The binder, an antibody Fv, covers a largely helical surface of a rhodanese-related sulfurtransferase from Deinococcus, where exposed hydrophobic side chains lie among acidic and basic ones and short loops line one edge. All structures and binding outcomes described here come from computation rather than measurement.

Target sequence: MTDPASSPAAWPFGPDVTIVDIRAQELRFREPLEKLLANPVVPMSLERIEKKNHGLSGRVVVVCEVGLRSNVAAMYLRADGLDAEHLPGGARALRRDSLT

Starting design: VH: QVQLQESGPGLVKPSETLSLTCTVSGGSISSKLWSWVRQPPGKGLEWIGYILRGNLTFYNPSLKSRLTISVDMSKSQFSLTLSSATAADTAVYYCARLSHRGDSLIFDYWGQGTLVTVSS VL: DIVMTQSPLSLPVTPGEPASISCRSSQSLLEDDDRIGLAWYLQKPGQSPQLLIYLNSKRASGVPDRFSGSGSGTDFTLKISRVEAEDVGVYYCMQNLQFPLTFGQGTRLEIK

Structure prediction before any mutation:
Amino acid sequence: MTDPASSPAAWPFGPDVTIVDIRAQELRFREPLEKLLANPVVPMSLERIEKKNHGLSGRVVVVCEVGLRSNVAAMYLRADGLDAEHLPGGARALRRDSLT
Amino acid sequence: QVQLQESGPGLVKPSETLSLTCTVSGGSISSKLWSWVRQPPGKGLEWIGYILRGNLTFYNPSLKSRLTISVDMSKSQFSLTLSSATAADTAVYYCARLSHRGDSLIFDYWGQGTLVTVSS
Amino acid sequence: DIVMTQSPLSLPVTPGEPASISCRSSQSLLEDDDRIGLAWYLQKPGQSPQLLIYLNSKRASGVPDRFSGSGSGTDFTLKISRVEAEDVGVYYCMQNLQFPLTFGQGTRLEIK
Repeated sequence: MTDPASSPAAWPFGPDVTIVDIRAQELRFREPLEKLLANPVVPMSLERIEKKNHGLSGRVVVVCEVGLRSNVAAMYLRADGLDAEHLPGGARALRRDSLT
Repeated sequence: QVQLQESGPGLVKPSETLSLTCTVSGGSISSKLWSWVRQPPGKGLEWIGYILRGNLTFYNPSLKSRLTISVDMSKSQFSLTLSSATAADTAVYYCARLSHRGDSLIFDYWGQGTLVTVSS
Repeated sequence: DIVMTQSPLSLPVTPGEPASISCRSSQSLLEDDDRIGLAWYLQKPGQSPQLLIYLNSKRASGVPDRFSGSGSGTDFTLKISRVEAEDVGVYYCMQNLQFPLTFGQGTRLEIK
């Protein structure tokens, strides 16, 4: 999964985890999670997750900016049978912790 | 169309368990997030927690150690218990449905609220 | 926790006149450049609360144009351009930037 030559960022999650980014597109481009994480990152929306229009499978961690909306999204995905969690504190906390 | 109605005792003695039920009518209880919210006298509303289906819960950390939310799908009801009640638990209790609009979390249906007083 | 403070707590108004309700948060409600985690609810007498405004400024379906939300940072305002008798009730602001979700104490709008 991780390629050290192509991804200098630390590997903060297990190698089989997909990051589900439910932030708005502008924020995803301006502050991409790929700069902080080696895991695959998939864009998605809370609405698509609620409506079961997501196509996700396997183990995922859902991320929003502050951790509130992703908590709800992860609950929907768990109800759909996925191994889903959310990142508490969201991308904001992840960026803060990356400075330490 | 969706209607929510709280029921339960209006008076609870200190150290006993506060227990409330919300009956959901006019819609399906499955696949929705069902919440409890309370308002102590003279203060703002306090979100308590929510449940999705029969077993997926998320609780306000301030209450988590005493709190249980559960669903009875066959009766279209969800319930709140709060153990070891104190005077600080005196409040109007609302049940509400948590949803989202523009990916922002909001409560789109509420019960009318029921006052629970914790007093000797 | 983010503390939400409303003022005034009681607001008597003459029909046809404007009304303004203030809500202040203990920290910024800006999630990103455009998203503000603030909503307004109205509980009319004998009724359940209903959503008026979400994302600070977006009216919920069926809410009349006379209701508007504005503000930024920590200061927010719900305005009613011309109060009608049906607008009486208790108005609540809510932040949904972070858990726990928190609300103001309510503002009771009454006809003089």

Numbering is sequential along each chain and follows no antibody scheme. Binder residues are marked heavy-chain or light-chain, and all others belong to the target. The starting design serves as the running best at the outset.

## Mutant 1

Heavy-chain L52->T shortens a CDR-H2 leucine that rests against M75, Y76 and A79. Predicted binding holds steady versus the running best, and the change is dropped. The threonine only grazes M75 and Y76, but heavy-chain R53 gains hydrogen bonds to the backbone of I49 and E50, which may offset the lost packing.

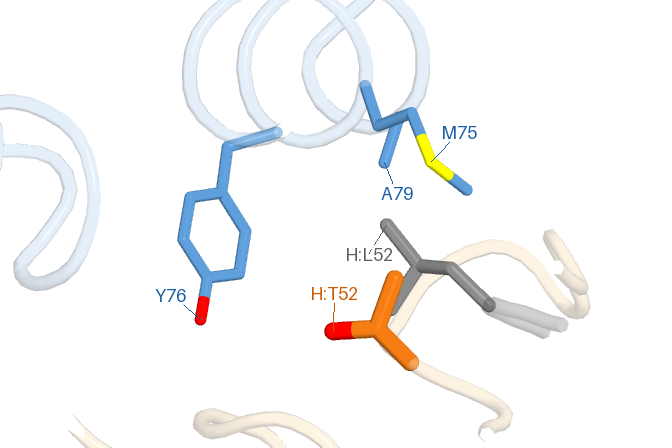
Heavy-chain L52->T beside M75, Y76 and A79, with the old side chain gray, the new one orange and target residues blue. Each close-up shows one of several predicted models, with close polar atoms joined by dashes; the description keeps to bonds found in a majority of the models.

## Mutant 2

Light-chain E31->Y replaces a CDR-L1 glutamate that lies against E65 and V66, forms a salt bridge with R69 and hydrogen-bonds to R92 through the backbone. In terms of predicted binding, this is a step backward from the running best. Tyrosine keeps the V66 and R92 contacts but loses E65 and the salt bridge, while light-chain D32 leaves L27. The cost may come from these losses together.

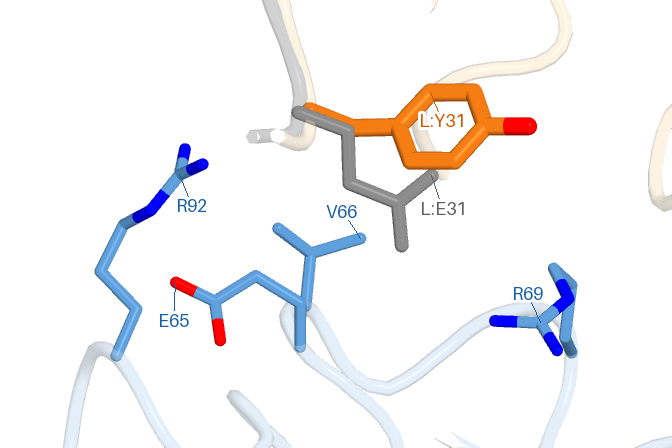
Light-chain E31->Y with E65, V66, R69 and R92.

## Mutant 3

Heavy-chain L33->P, heavy-chain F58->H and light-chain E31->F are made together. The leucine touches V72 and Y76, the phenylalanine N71, and the glutamate E65, V66, R69 and R92. The set leaves predicted affinity about as it is and is not kept. Proline retains Y76, histidine hydrogen-bonds to N71 and meets M75, and the new phenylalanine retains only V66. Gains may balance losses, so losing the light-chain salt bridge to R69 is not always decisive.

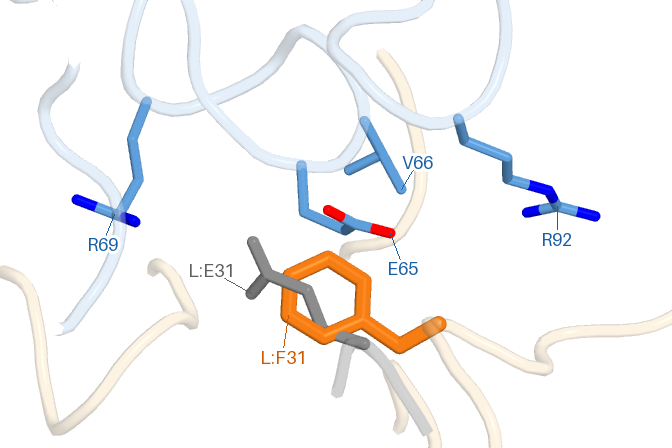
Light-chain E31->F with E65, V66, R69 and R92.

## Mutant 4

Heavy-chain S31->L enlarges a CDR-H1 serine that just brushes Y76. Modelled binding is essentially unchanged, and the serine stays. Leucine makes only glancing contact with K52 and Y76, probably burying too little surface to matter.

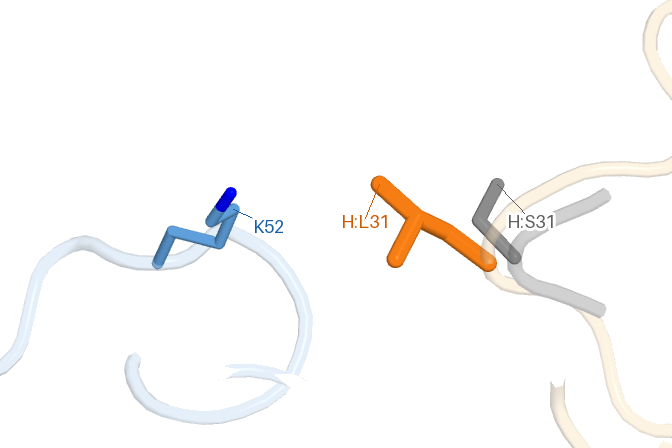
Heavy-chain S31->L near K52.

## Mutant 5

Heavy-chain F58->W enlarges the CDR-H2 ring that sits against N71. For binding, the prediction is a loss relative to the running best. Tryptophan scarcely reaches N71, heavy-chain Y50 loses its hydrogen bond to that residue, and heavy-chain L33 leaves V72. The larger ring seems to unsettle its neighbours.

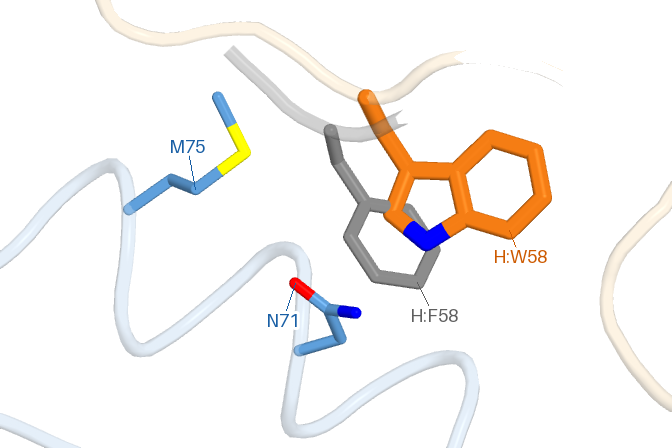
Heavy-chain F58->W with N71 and M75.

## Mutant 6

Light-chain F99->L exchanges a CDR-L3 ring lying against L68 and N71 for a branched aliphatic side chain. The change improves predicted affinity, and this mutant becomes the running best. Leucine keeps the same partners, while heavy-chain R53 gains a salt bridge with D80 and heavy-chain L33 leaves Y76. The smaller side chain may fit more comfortably, although the contacts alone do not establish why.

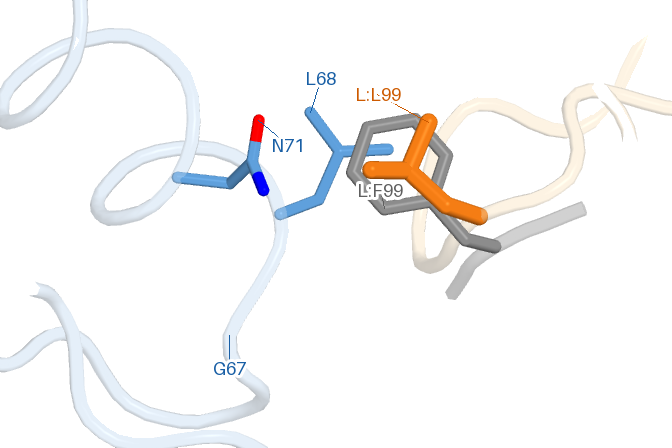
Light-chain F99->L with G67, L68 and N71.

## Mutant 7

Heavy-chain L52->V is combined with light-chain L30->G and E31->K. The heavy-chain leucine covers M75, Y76 and A79, both light-chain residues make backbone hydrogen bonds with R92, and the glutamate also engages E65, V66 and R69. Predicted binding deteriorates sharply, and no reliable complex emerges. Lysine could repel R69 and glycine could loosen CDR-L1, but no single change can be blamed.

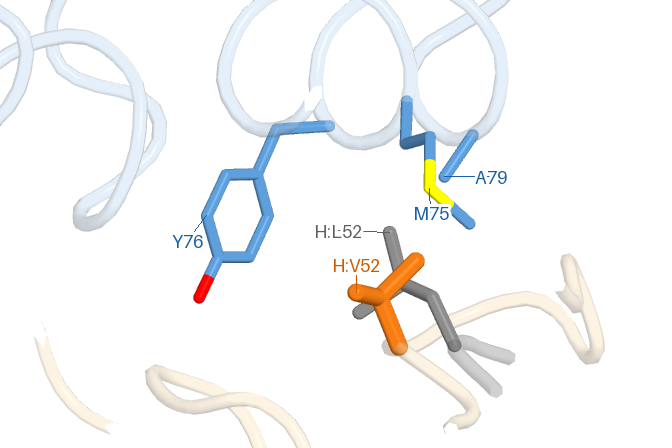
Heavy-chain L52->V with M75, Y76 and A79.

## Mutant 8

Heavy-chain L33->D, L52->Y and F58->W alter residues that, respectively, touch V72, cover M75, Y76 and A79, and graze N71. In terms of computed binding, this is a large step backward, with the antibody's placement left uncertain. A charge beside hydrophobic V72 and crowding by bulkier rings are both plausible causes. Only the tryptophan has been tried alone, and it was unfavorable then.

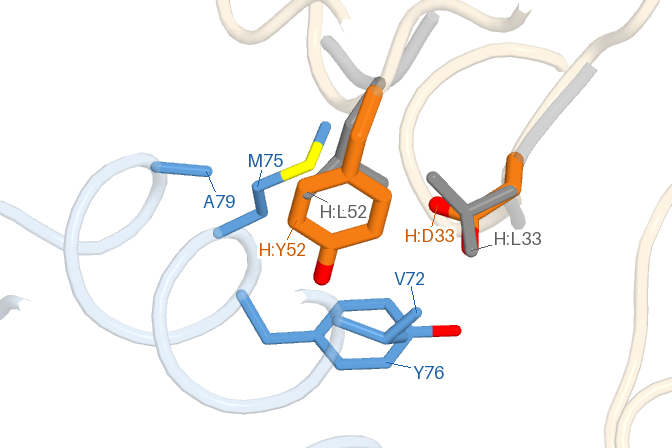
Heavy-chain L52->Y and L33->D laid onto the running best's pose, with V72, M75, Y76 and A79.

## Mutant 9

Light-chain G37->Y adds a large side chain at a CDR-L1 position with no consistent target contact. It greatly weakens predicted affinity, and no dependable binding geometry is found. Contacts cannot explain this, but the loop may need the small size or backbone freedom of glycine.

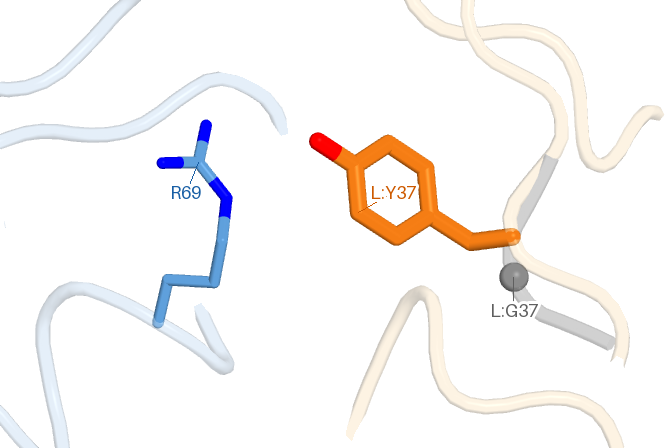
Light-chain G37->Y near R69.

## Mutant 10

Light-chain L97->Y replaces a CDR-L3 leucine resting on V66. Modelled binding declines versus the running best. Tyrosine keeps V66 and hydrogen-bonds to R92, but light-chain L30 loses its own bond to R92, heavy-chain K32 its salt bridge with E50, and heavy-chain L52 its contact with A79. Accommodating the ring apparently shifts the wider interface.

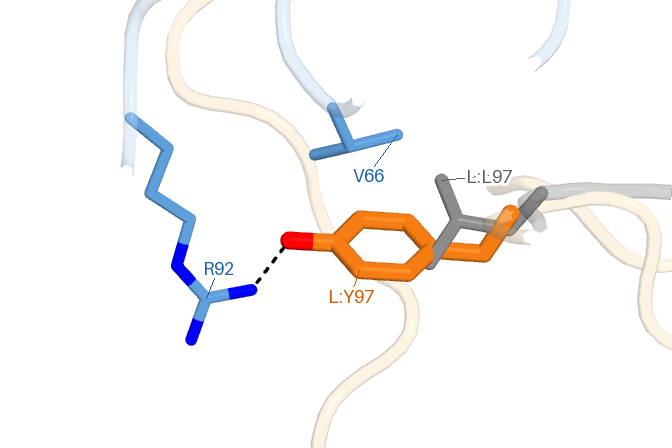
Light-chain L97->Y with V66 and R92.

## Mutant 11

Light-chain R35->A removes a CDR-L1 positive charge that sits close to the like-charged R69. The predicted result is a major loss of binding. Alanine makes no lasting target contact, and relief of the apparent repulsion does not account for the outcome. The arginine may instead help organize its own acidic loop.

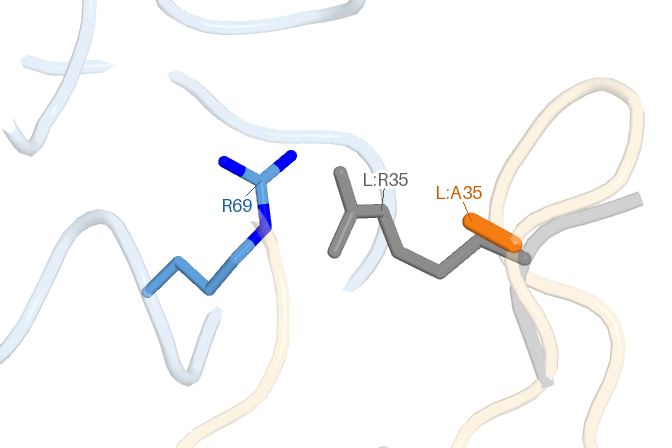
Light-chain R35->A near R69.

## Mutant 12

Light-chain R35->P puts a rigid residue at the same position beside R69. This weakens predicted affinity severely, and the complex cannot be modelled with confidence. As with alanine, the loop may miss the arginine's support, and proline also restricts the backbone.

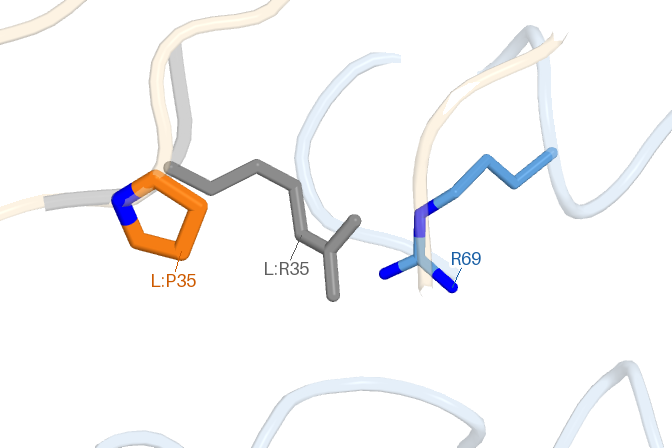
Light-chain R35->P laid onto the running best's pose, near R69.

## Mutant 13

Light-chain E31->L, D33->T and Q98->V are made together. The glutamate engages E65, V66, R69 and R92, the aspartate pairs with R30 while lying near the like-charged E26, and the glutamine skims L68. Computed binding falls steeply versus the running best. Leucine keeps only the backbone bond to R92, threonine hydrogen-bonds to E26, and valine meets V66. Losing the salt bridges to R30 and R69 at once may outweigh the new contacts, though the changes are not separated.

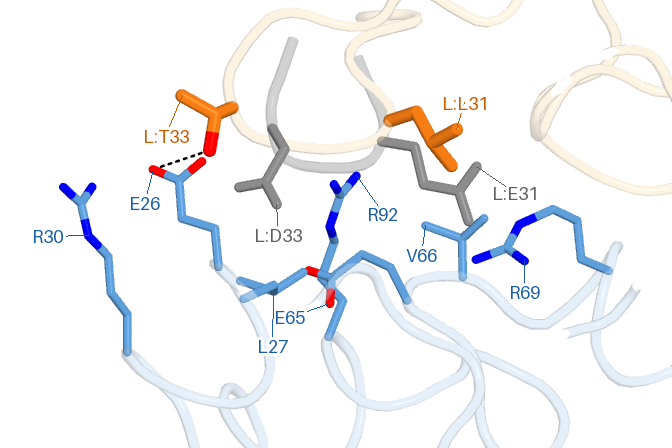
Light-chain E31->L and D33->T with E26, L27, R30, E65, V66, R69 and R92.

## Mutant 14

Heavy-chain L105->D places an acid where a CDR-H3 leucine lies against L68. In terms of predicted binding, it is far inferior to the running best, and no trustworthy pose results. A carboxylate probably pays heavily for shedding water against this hydrophobic patch.

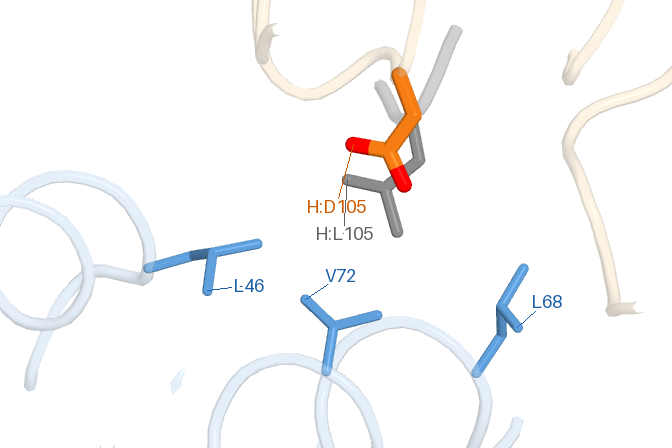
Heavy-chain L105->D with L46, L68 and V72.

## Mutant 15

Heavy-chain K32->R and D103->G accompany light-chain L30->I. The lysine pairs with E50, the aspartate touches L46 and pairs with R69, and the leucine makes a backbone hydrogen bond with R92. The combination weakens predicted affinity. Arginine finds no steady partner, glycine makes backbone hydrogen bonds with E47 and R69, and isoleucine keeps the R92 bond. Lost pairing with E50 or a floppier CDR-H3 could contribute, but neither is isolated.

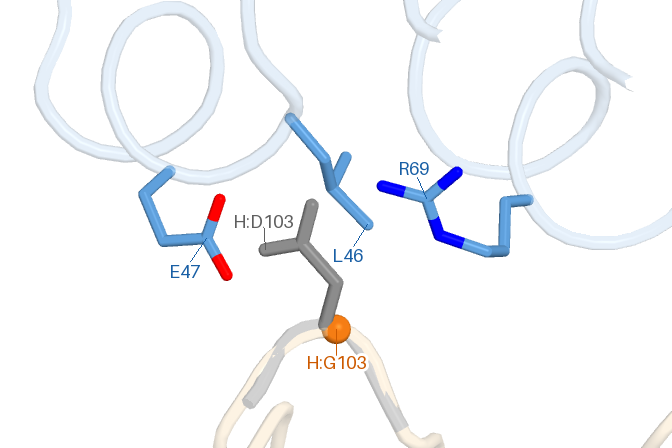
Heavy-chain D103->G with L46, E47 and R69.

## Mutant 16

Heavy-chain S31->N, H100->R and D103->S are combined. The serine grazes E50 and Y76, the histidine touches L46 and hydrogen-bonds to E50, and the aspartate touches L46 and pairs with R69. Predicted binding improves, and this mutant becomes the running best.

Asparagine makes a backbone hydrogen bond with Y76. Arginine lies along L46 and forms salt bridges with E47 and E50, despite the nearby K51. The new serine hardly reaches R69, but heavy-chain L105 now packs against L46 and R69. A long cation suits the acidic helix and may more than repay the lost aspartate pairing, although the credit belongs to the set.

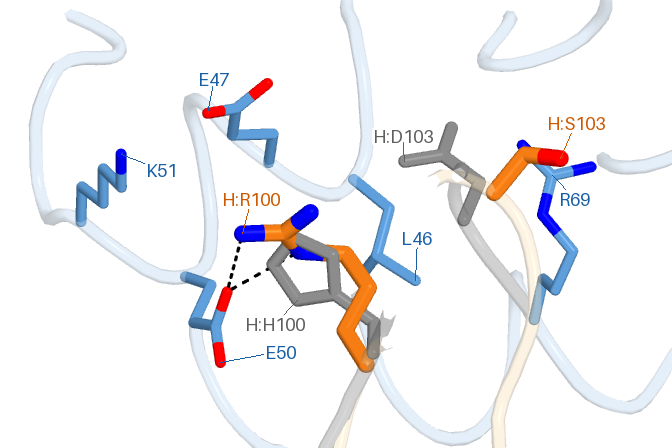
Heavy-chain H100->R and D103->S with L46, E47, E50, K51 and R69.

## Mutant 17

Light-chain L97->Y is tried in this new background, where the leucine rests on V66 and shares a backbone-to-backbone hydrogen bond with L68. Expected binding suffers a large setback, with no convincing model of the complex. As in mutant 10, the ring may be too bulky for a position so close to the target.

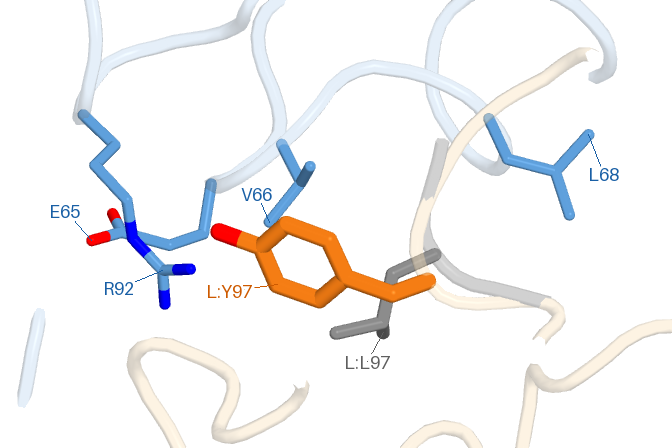
Light-chain L97->Y laid onto the running best's pose, with E65, V66, L68 and R92.

## The final design and what the target favors

The overall best is mutant 16, which carries light-chain F99->L and heavy-chain S31->N, H100->R and D103->S. It is predicted to bind far better than the starting design, and its interface is modelled with confidence.

Final design: VH: QVQLQESGPGLVKPSETLSLTCTVSGGSISNKLWSWVRQPPGKGLEWIGYILRGNLTFYNPSLKSRLTISVDMSKSQFSLTLSSATAADTAVYYCARLSRRGSSLIFDYWGQGTLVTVSS VL: DIVMTQSPLSLPVTPGEPASISCRSSQSLLEDDDRIGLAWYLQKPGQSPQLLIYLNSKRASGVPDRFSGSGSGTDFTLKISRVEAEDVGVYYCMQNLQLPLTFGQGTRLEIK

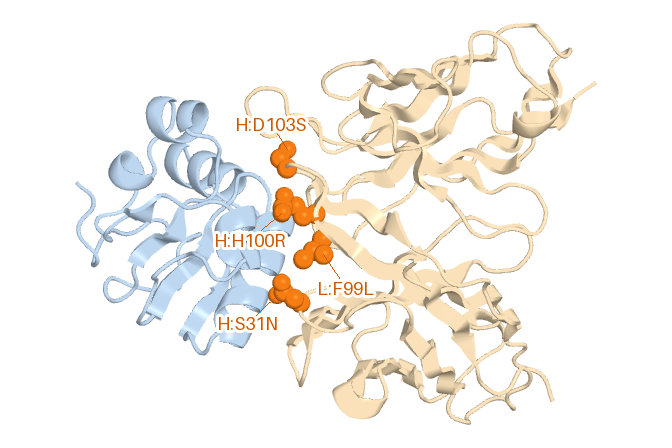
The whole final complex, with the target pale blue, the binder pale orange and side chains that differ from the start as orange spheres.

The predictions favor medium-sized aliphatic side chains around V66 and L68, supplied by light-chain L97 and L99 and heavy-chain L105. Along the helix from N71 to A79, heavy-chain L33, L52, L56 and F58 provide packing and heavy-chain Y50 hydrogen-bonds to N71, with some tolerance for smaller residues such as threonine at heavy-chain 52.

Around this core, the favored design sets heavy-chain R100 against E47 and E50, alongside small polar residues at heavy-chain 31 and 103, a combination tested only as a whole. Light-chain E31 is best left to pair with R69, and light-chain R35 and G37 appear worth preserving despite their unpromising contacts.

The predictions argue against tyrosine at light-chain 37 or 97, tryptophan at heavy-chain 58, an acid at heavy-chain 105, and stripping several charges from CDR-L1 at once.